# Mutating a minibinder against a cysteine methyltransferase

The target is a cysteine methyltransferase from an Anaerolineae bacterium, possibly just one domain of it.

Target sequence: MPERNFFEKVWLVTLQIPRGRVTWYGAIAEMLDAPRAARTVGWALNALTPEQSQRIPWQRVINKAGRCSIRHAGLTPDDQQALLEEEGIEFDERGYTDFGRFGWEGLTPEEVRELLARGRLPWETDSISG

Starting binder sequence: SEEEEILEEFRYLMNQVFELMEKYDSPEDIEILEEKFNKIIAGLERLAKSPSLSEEYRKWFRENIKRIREMFKEHVAELRAQ

In silico complex, binder last:
Amino acid sequence: MPERNFFEKVWLVTLQIPRGRVTWYGAIAEMLDAPRAARTVGWALNALTPEQSQRIPWQRVINKAGRCSIRHAGLTPDDQQALLEEEGIEFDERGYTDFGRFGWEGLTPEEVRELLARGRLPWETDSISG
Amino acid sequence: SEEEEILEEFRYLMNQVFELMEKYDSPEDIEILEEKFNKIIAGLERLAKSPSLSEEYRKWFRENIKRIREMFKEHVAELRAQ
Repeated sequence: MPERNFFEKVWLVTLQIPRGRVTWYGAIAEMLDAPRAARTVGWALNALTPEQSQRIPWQRVINKAGRCSIRHAGLTPDDQQALLEEEGIEFDERGYTDFGRFGWEGLTPEEVRELLARGRLPWETDSISG
Repeated sequence: SEEEEILEEFRYLMNQVFELMEKYDSPEDIEILEEKFNKIIAGLERLAKSPSLSEEYRKWFRENIKRIREMFKEHVAELRAQ
């Protein structure tokens, strides 16, 4: 089994964020034992192709302040917020949400290890038959 | 498919940039870091010109190359400030 690169690790973790919950870039970096890589997490999400963006819940990753900051595929922070509001997440008038109410608790180190060892990305399931 | 292979190689090279910056994280490494980065970025730019890519993916590649260059410039600036 080929070893997962950092982008693939970010995508696997992002898939685990439940509908109606959010996390931030730095939290994902910390789960992946790369606490200084928050910016790189953002770039991994931006590296999703337009087709892959339909299958990875990238919208559930926001900045640490609780505000949408996506710059992916021509979408704006307002577009990201609208997607999250459809999931039931509430934002105040300034565009901030409350991690106390809507924050994802994340994965334990053991859960991350299992995920990286056995997890599959959606397009890997589609292409196995080839 | 040929397009899928190009996408995989592009992502591989993008990840190589991040590994490079993690490995070479001191001011003394800047010349080696820039030399290796230039080789990787040339590869990314070659992939972005592939005739096998749709225009949508070609634009996506170019946007990512721009972001990678910005990230690298910031990394080098941080090293120089040490």

All structures and effects on binding here are computed rather than measured, so they may be mistaken.

## Round 1: Y57K

Tyr57 lies in the binder's third helix. Its partners are unknown, because the starting design, the first parent, cannot be placed reliably on the target. What does a lysine do here?

Result: The mutant ranks worse and is dropped. A flexible, charged chain replaces an aromatic ring, but the pose remains uncertain, so no particular contact can be blamed.

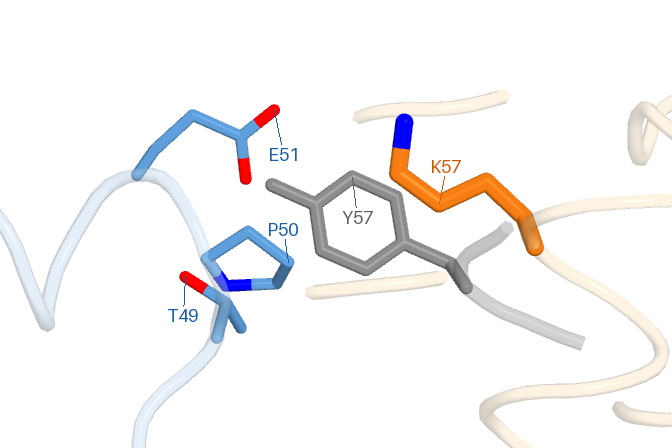
Y57K near target Thr49, Pro50 and Glu51, with the old side chain in gray, the new one in orange and target residues in blue. Here and below, any dashes link polar atoms that lie close in one sampled model; some don't hold up in repeat predictions, and the text doesn't count them.

## Round 2: R11E, M14L, W60L, R67Y

Binder Arg11 and Met14 are in the first helix, and Trp60 and Arg67 in the third, all without dependable contacts. How does the design fare when they mutate together?

Result: The predicted effect is negative, and the parent stays. The set removes positive charge and a large indole ring, but neither the unsettled pose nor the combined outcome singles out a cause.

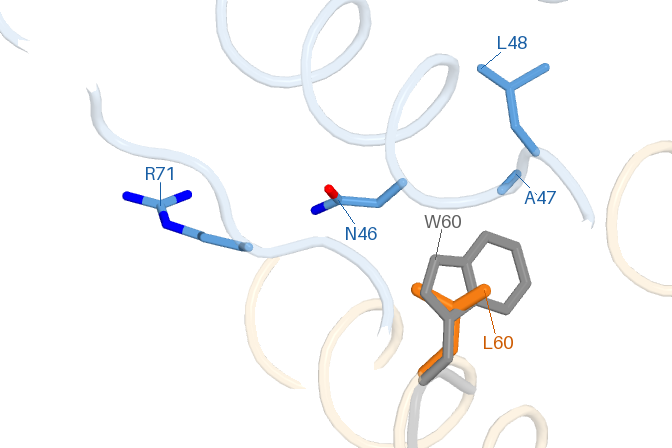
W60L with target Asn46, Ala47, Leu48 and Arg71, the old binder superimposed on the new pose.

## Round 3: N64I

Binder Asn64, in the third helix, has no established partner. What follows from exchanging its polar amide for a branched hydrocarbon?

Result: The mutant ranks level with the parent and is not kept. Added hydrophobicity here does not settle the binder's placement.

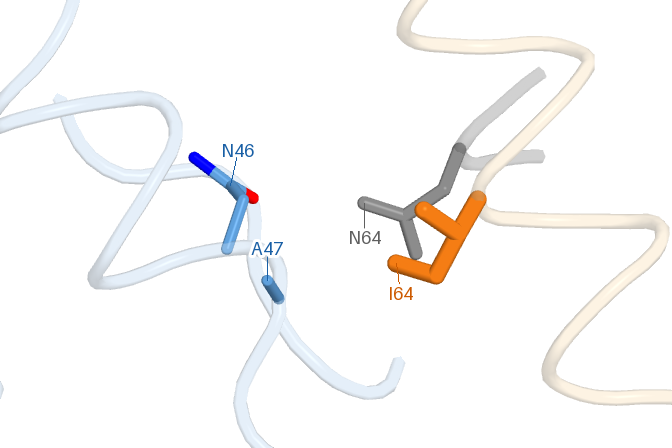
N64I beside target Asn46 and Ala47.

## Round 4: E74D

The contacts of binder Glu74, late in the third helix, are also undefined. Aspartate keeps its charge on a shorter chain. Does the length matter?

Result: The prediction hardly moves, so Glu74 stays. With both poses uncertain, this says little about how far the acid needs to reach.

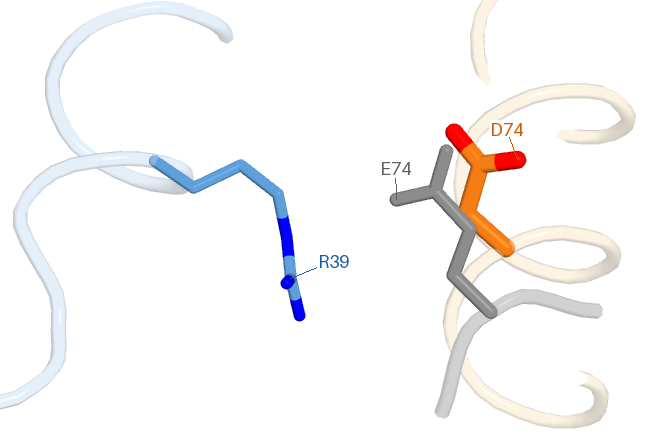
E74D beside target Arg39.

## Round 5: F18Y

Binder Phe18 sits in the first helix, with no contacts that can be trusted. What does adding a hydroxyl to its ring do?

Result: The two designs score about evenly, and the parent is retained. The hydroxyl could form hydrogen bonds, but no dependable interface emerges.

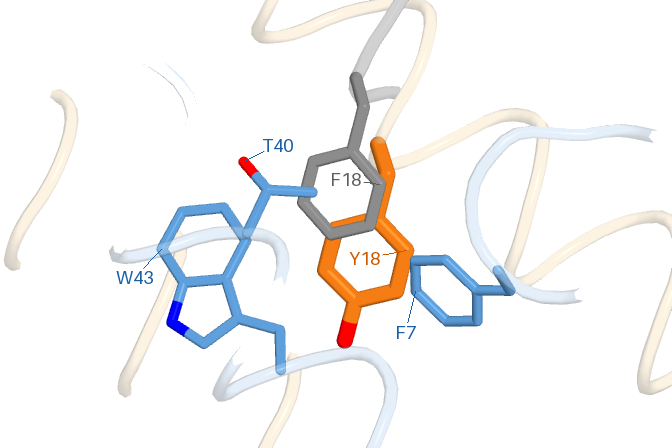
F18Y with target Phe7, Thr40 and Trp43.

## Round 6: M14F

Binder Met14, one turn earlier, likewise has no assigned partners. How does a rigid aromatic ring compare with its pliable chain?

Result: M14F comes out behind in the prediction and is discarded. The ring may be harder to accommodate, though the still doubtful pose cannot confirm this.

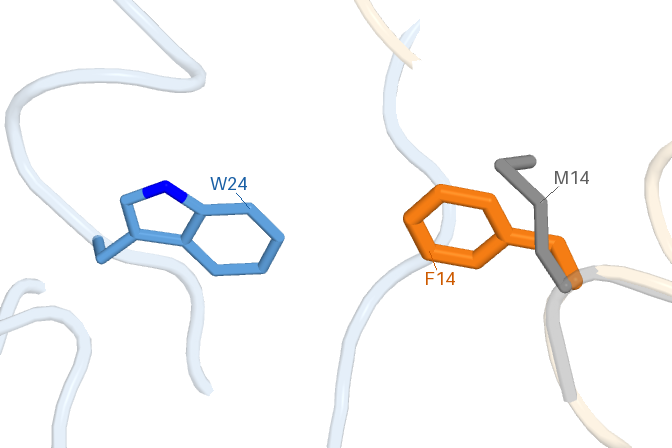
M14F with target Trp24, the old binder superimposed on the new pose.

## Round 7: L7R

Binder Leu7 is near the start of the first helix, and what it touches is unclear. What happens when it becomes a long, positively charged arginine?

Result: L7R scores below the parent, so leucine remains. The binder still lacks a reliable placement, and contacts offer no explanation.

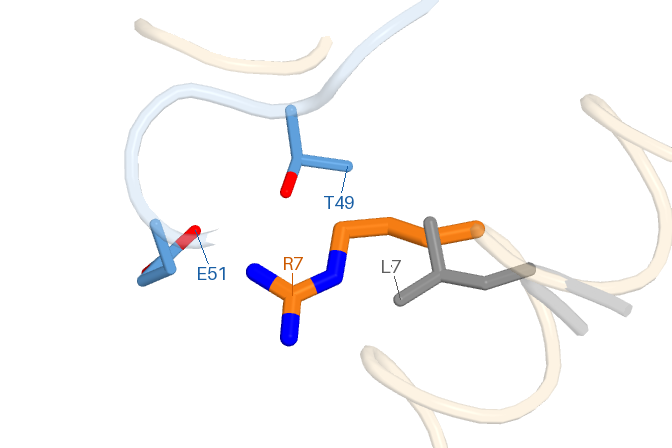
L7R near target Thr49 and Glu51.

## Round 8: F18L

Binder Phe18, its partners still undefined, now becomes leucine, which is hydrophobic but not aromatic. Does the ring make a difference?

Result: The predicted effect is neutral, and the mutation is set aside. Phenylalanine, tyrosine and leucine perform alike in a binder that has no settled pose.

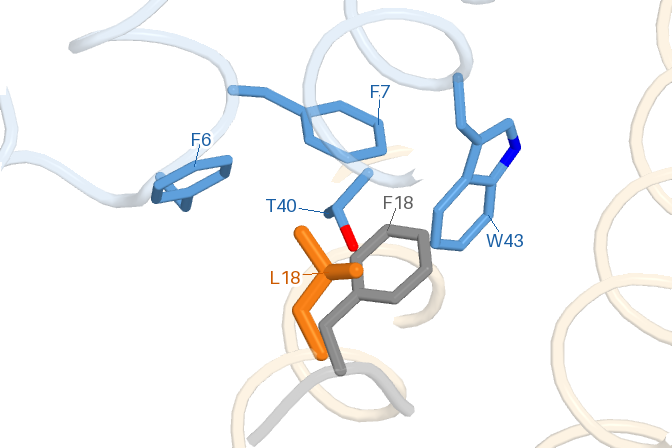
F18L with target Phe6, Phe7, Thr40 and Trp43.

## Round 9: M71G

Binder Met71, in the third helix, has no reliably modelled contacts. What is the effect of removing its side chain altogether?

Result: M71G is predicted to stabilize the complex greatly, and the mutant becomes the parent. The binder now has a defined pose, with Gly71 just grazing target Arg39 and Trp43. Glycine usually weakens a helix and adds little contact itself, so the likely gain is room: the long methionine may have kept the helix from settling against these large residues.

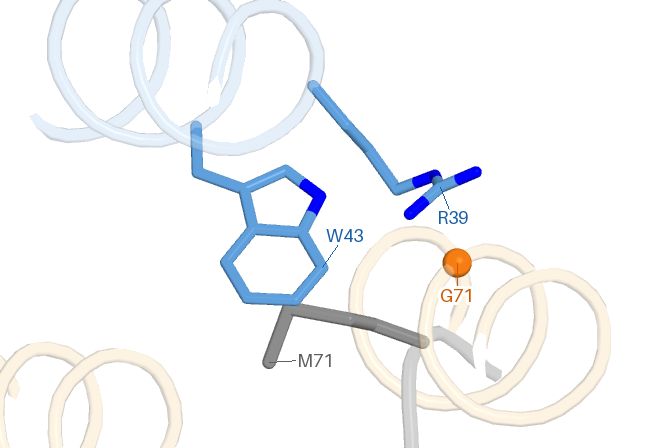
M71G beside target Arg39 and Trp43.

## Round 10: E74M

In the parent, binder Glu74 forms a salt bridge with target Arg39. What happens when uncharged methionine takes its place?

Result: The mutant ranks about the same, and Glu74 is retained. Met74 only brushes Arg39, so the bridge disappears at no evident cost. Exposed charge pairs often contribute little because water competes for both partners, which may apply here.

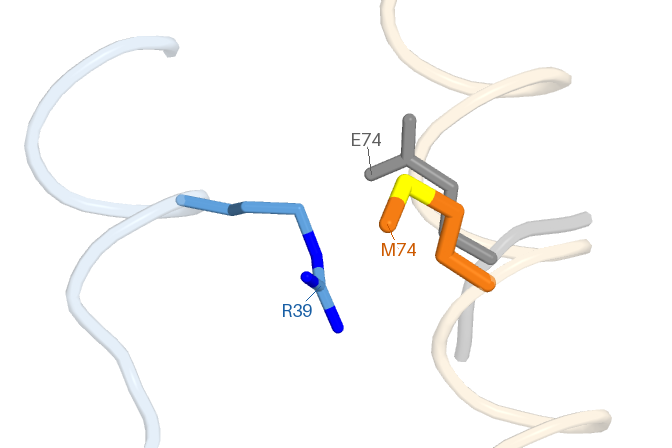
E74M beside target Arg39.

## Round 11: S26T

Binder Ser26 lies in the loop after the first helix and makes no consistent contact with the target. Does an extra methyl group there matter?

Result: S26T comes out ahead in the prediction and joins the parent. Thr26 also stays clear of the target, so contacts do not explain the gain. An effect on the loop's shape is one possibility.

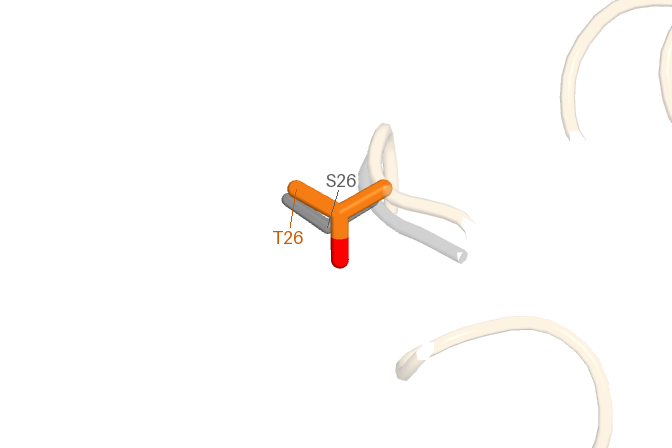
S26T, with no target residue near enough to be drawn.

## Round 12: W60F

Binder Trp60 rests against target Ala47, Leu48 and Thr49 and hydrogen-bonds to the backbone of Asn46 and Leu48. How does phenylalanine, smaller and without a hydrogen-bond donor on its ring, compare?

Result: The predicted effect is positive, and Phe60 is adopted. It loses the hydrogen bonding but still covers target Ala47, Leu48 and Thr49. Elsewhere, binder Arg67 gains a hydrogen bond to target Asn46, while binder Tyr57 loses its packing against Thr49. The smaller ring may fit this patch more comfortably and let the helix adjust.

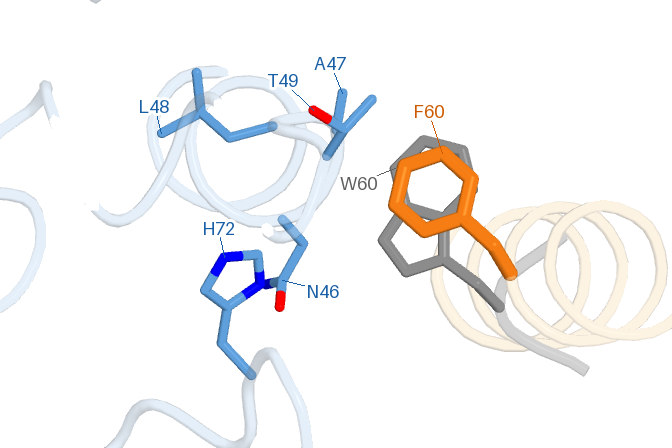
W60F with target Asn46, Ala47, Leu48, Thr49 and His72.

## Round 13: F18H

Binder Phe18 now lies against target Phe6, Ala34, Ala37 and Thr40. What does a smaller, polar histidine ring do there?

Result: The mutant scores on a par with the parent and is not taken up. His18 keeps Phe6 and Thr40 and hydrogen-bonds to Thr40, but loses the alanines. Binder Arg11 gains packing against target Ala47, and binder Tyr57 against Thr49. The gains and losses appear to balance.

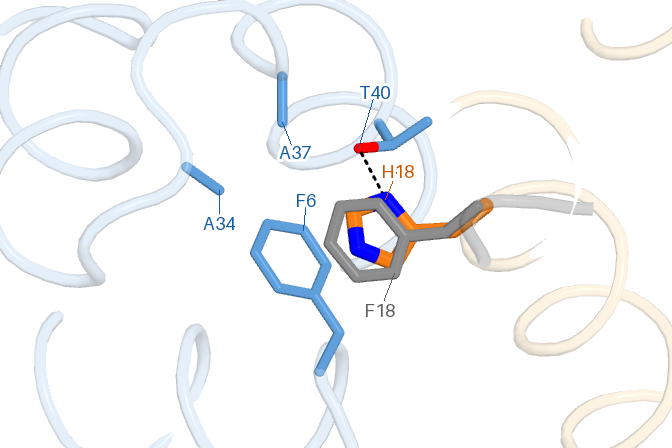
F18H with target Phe6, Ala34, Ala37 and Thr40.

## Round 14: I68M

Binder Ile68, in the third helix, leans on target Trp43. How does an unbranched methionine fare against that ring?

Result: The prediction is essentially unchanged, so Ile68 stays. Met68 also meets Trp43, while binder Arg67 loses its hydrogen bond to target Asn46. Either hydrophobic side chain seems able to cover the indole.

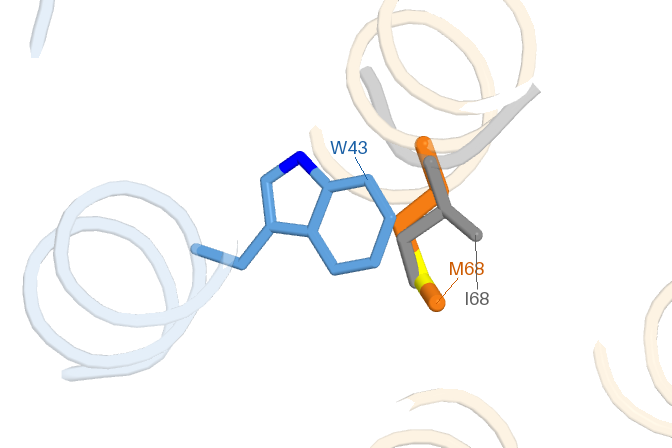
I68M beside target Trp43.

## Round 15: L7V, R11Q, F18H, D25N

Binder Leu7 lightly touches target Thr49. Binder Arg11 lies against target Trp11 and hydrogen-bonds to Gln52 and the Ala47 backbone. Binder Phe18 contacts Phe6, Ala34, Ala37 and Thr40, and binder Asp25, in the loop, forms a salt bridge with target Arg36. What do these mutations do together?

Result: The combination ranks better and becomes the parent. Val7 and Gln11 preserve their predecessors' contacts, His18 again trades the alanines for a hydrogen bond to Thr40, and Asn25 gives up the salt bridge. Packing also appears between binder Met14 and target Trp43, binder Met21 and target Thr40, and binder Tyr57 and target Thr49.

The first helix may be seating more closely. No single mutation can be credited, and F18H alone was neutral.

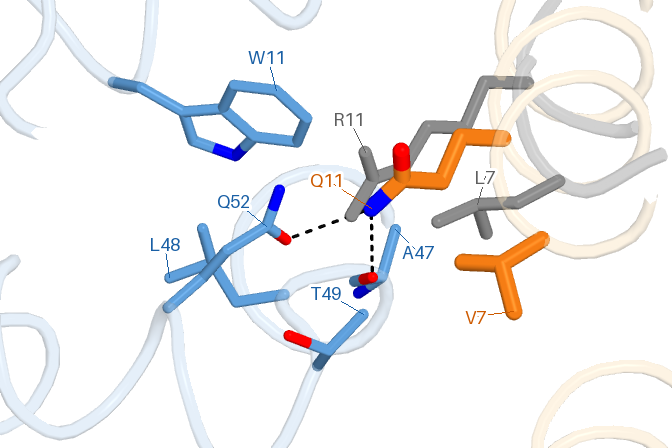
R11Q and L7V with target Trp11, Ala47, Leu48, Thr49 and Gln52.

## Round 16: F72W

Binder Phe72, in the third helix, makes only glancing contact with target Trp43. What does a larger ring change?

Result: The predicted effect is negligible, and Phe72 remains. Trp72 is just as marginal a partner for Trp43, which suggests that the added bulk falls outside the interface.

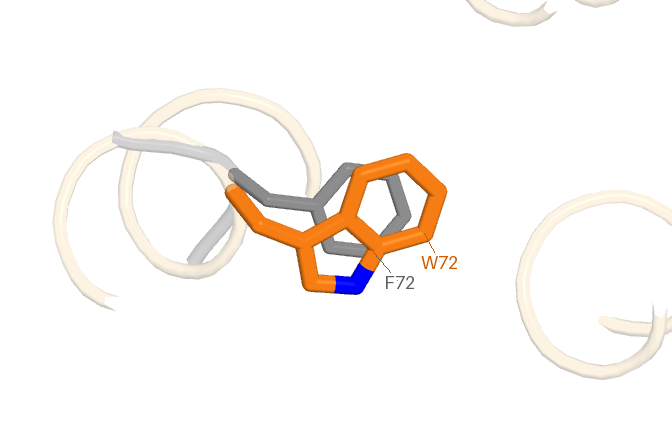
F72W, with no target residue near enough to be drawn.

## Round 17: Q11Y, E56F, Y57L, F60V

Binder Gln11 contacts target Trp11 and hydrogen-bonds to Gln52 and the Ala47 backbone. In the binder's third helix, Glu56 skims target Pro50, Tyr57 lies against Thr49 and hydrogen-bonds to Glu51, and Phe60 covers Ala47 and Leu48. How does this redistribution of aromatic rings turn out?

Result: It is predicted to destabilize the complex severely and is rejected. Tyr11 keeps the old contacts and adds packing against Ala47 and Gln52, while Phe56 meets target Pro50 and Ala73. However, Leu57 holds Thr49 without bonding to Glu51, and Val60 leaves Ala47 and Leu48 for Ala73.

Binder Met21 also loses target Thr40, and hydrogen bonds vanish between binder Arg67 and the target's Arg71 backbone, and between the binder's Gly71 backbone and target Arg39. Uncovering Ala47 and Leu48 is a plausible cause, but the mutations cannot be separated.

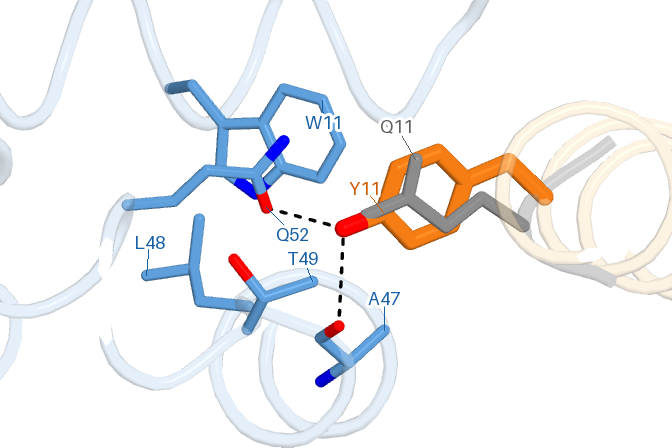
Q11Y with target Trp11, Ala47, Leu48, Thr49 and Gln52.

## Round 18: E22P, E56I, F72I, E78M

Binder Glu22, late in the first helix, grazes target Ala34 and Ala37. Binder Glu56 and Phe72 lightly touch target Pro50 and Trp43, respectively, and binder Glu78 forms a salt bridge with target Arg39. What is their combined replacement predicted to do?

Result: The mutant scores far below the parent and is discarded. Ile56 still skims Pro50, but Pro22, Ile72 and Met78 make no lasting target contact. Binder Met14 loses Trp43, Met21 loses Thr40, and the Gly71 backbone loses its hydrogen bond to Arg39. Proline may distort the first helix, and removing acids may make the binder less suited to Arg39, though neither effect is isolated.

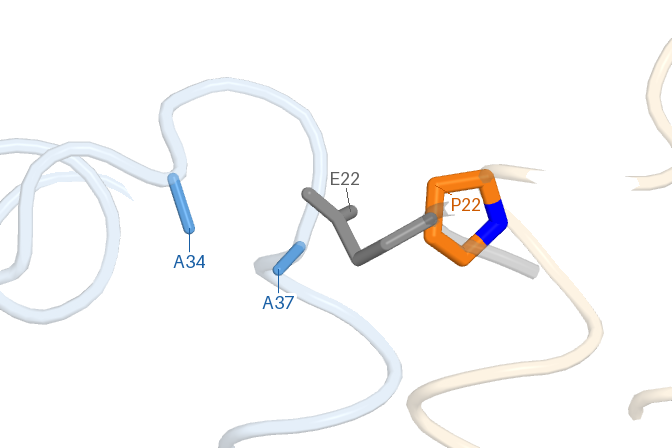
E22P near target Ala34 and Ala37.

## Round 19: G71D

The backbone of binder Gly71 hydrogen-bonds to target Arg39. What happens when this position gains a short, acidic side chain?

Result: The mutant comes out even in the prediction, so glycine stays. Asp71 nestles against Arg39 and Trp43 and hydrogen-bonds to Trp43, but the backbone bond is gone. Binder Asn64 gains packing against target Asn46 as binder Arg67 loses it. Glycine is evidently not essential, and the earlier gain probably came from removing methionine's long, nonpolar chain.

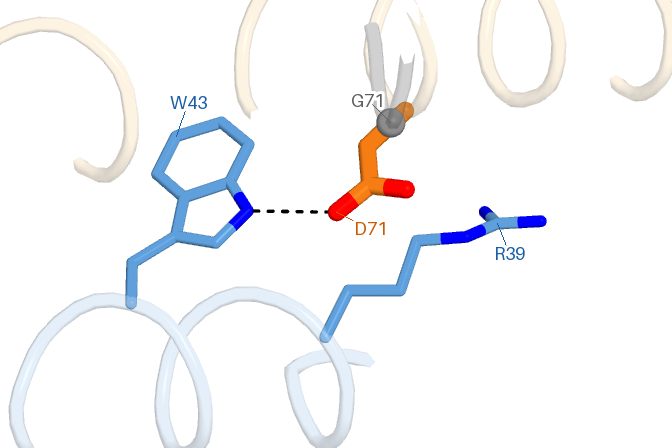
G71D beside target Arg39 and Trp43.

## The final design

The best design is the one from round 15, carrying L7V, R11Q, F18H, D25N, S26T, W60F and M71G. It ranks far better than the start, and its interface is predicted with confidence.

Final binder sequence: SEEEEIVEEFQYLMNQVHELMEKYNTPEDIEILEEKFNKIIAGLERLAKSPSLSEEYRKFFRENIKRIREGFKEHVAELRAQ

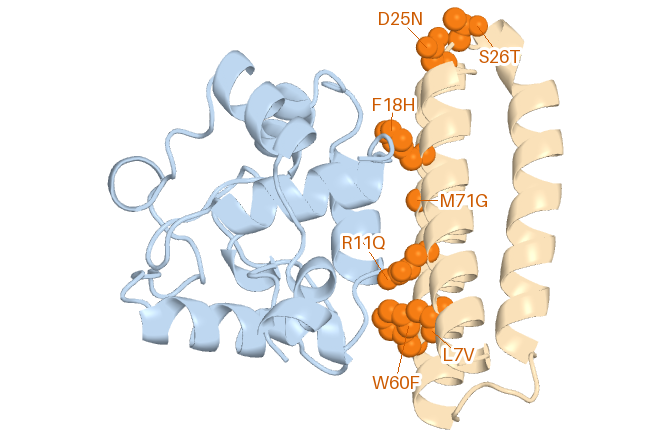
The whole final complex, with the target in pale blue, the binder in pale orange and side chains that differ from the start as orange spheres.

## What this target wants from a binder

The predictions favor two helices that share a hydrophobic patch around target Trp43. Binder Met14, Val17, Met21 and Ile68 surround that ring, joined by Arg67, and Met14 extends to target Phe7 and Ala47. Methionine serves as well as isoleucine at position 68. Nearby, position 71 does best with a small residue, either glycine or aspartate. At position 60, phenylalanine is preferred to tryptophan for covering target Ala47 and Leu48.

Polar side chains border this patch. In the first helix, Gln11 reaches target Gln52 and the Ala47 backbone, Asn15 bonds to the backbone of Phe6 and Phe7, and His18 bonds to Thr40, although phenylalanine does about as well there. In the third, Tyr57 engages target Thr49 and Glu51, Asn64 the Asn46 backbone, and Arg67 the Arg71 backbone. Binder Glu74 and Glu78 pair with target Arg39, but the Glu74 bridge appears dispensable. Away from the interface, threonine is favored over serine at binder position 26.

The predictions argue most clearly against methionine at binder position 71. Lys57, Phe14 and Arg7 also rank worse, though only in a binder without a reliable pose. Leucine or valine at 60 and proline at 22 deserve caution, but they appear only within losing combinations, so their individual costs are unknown.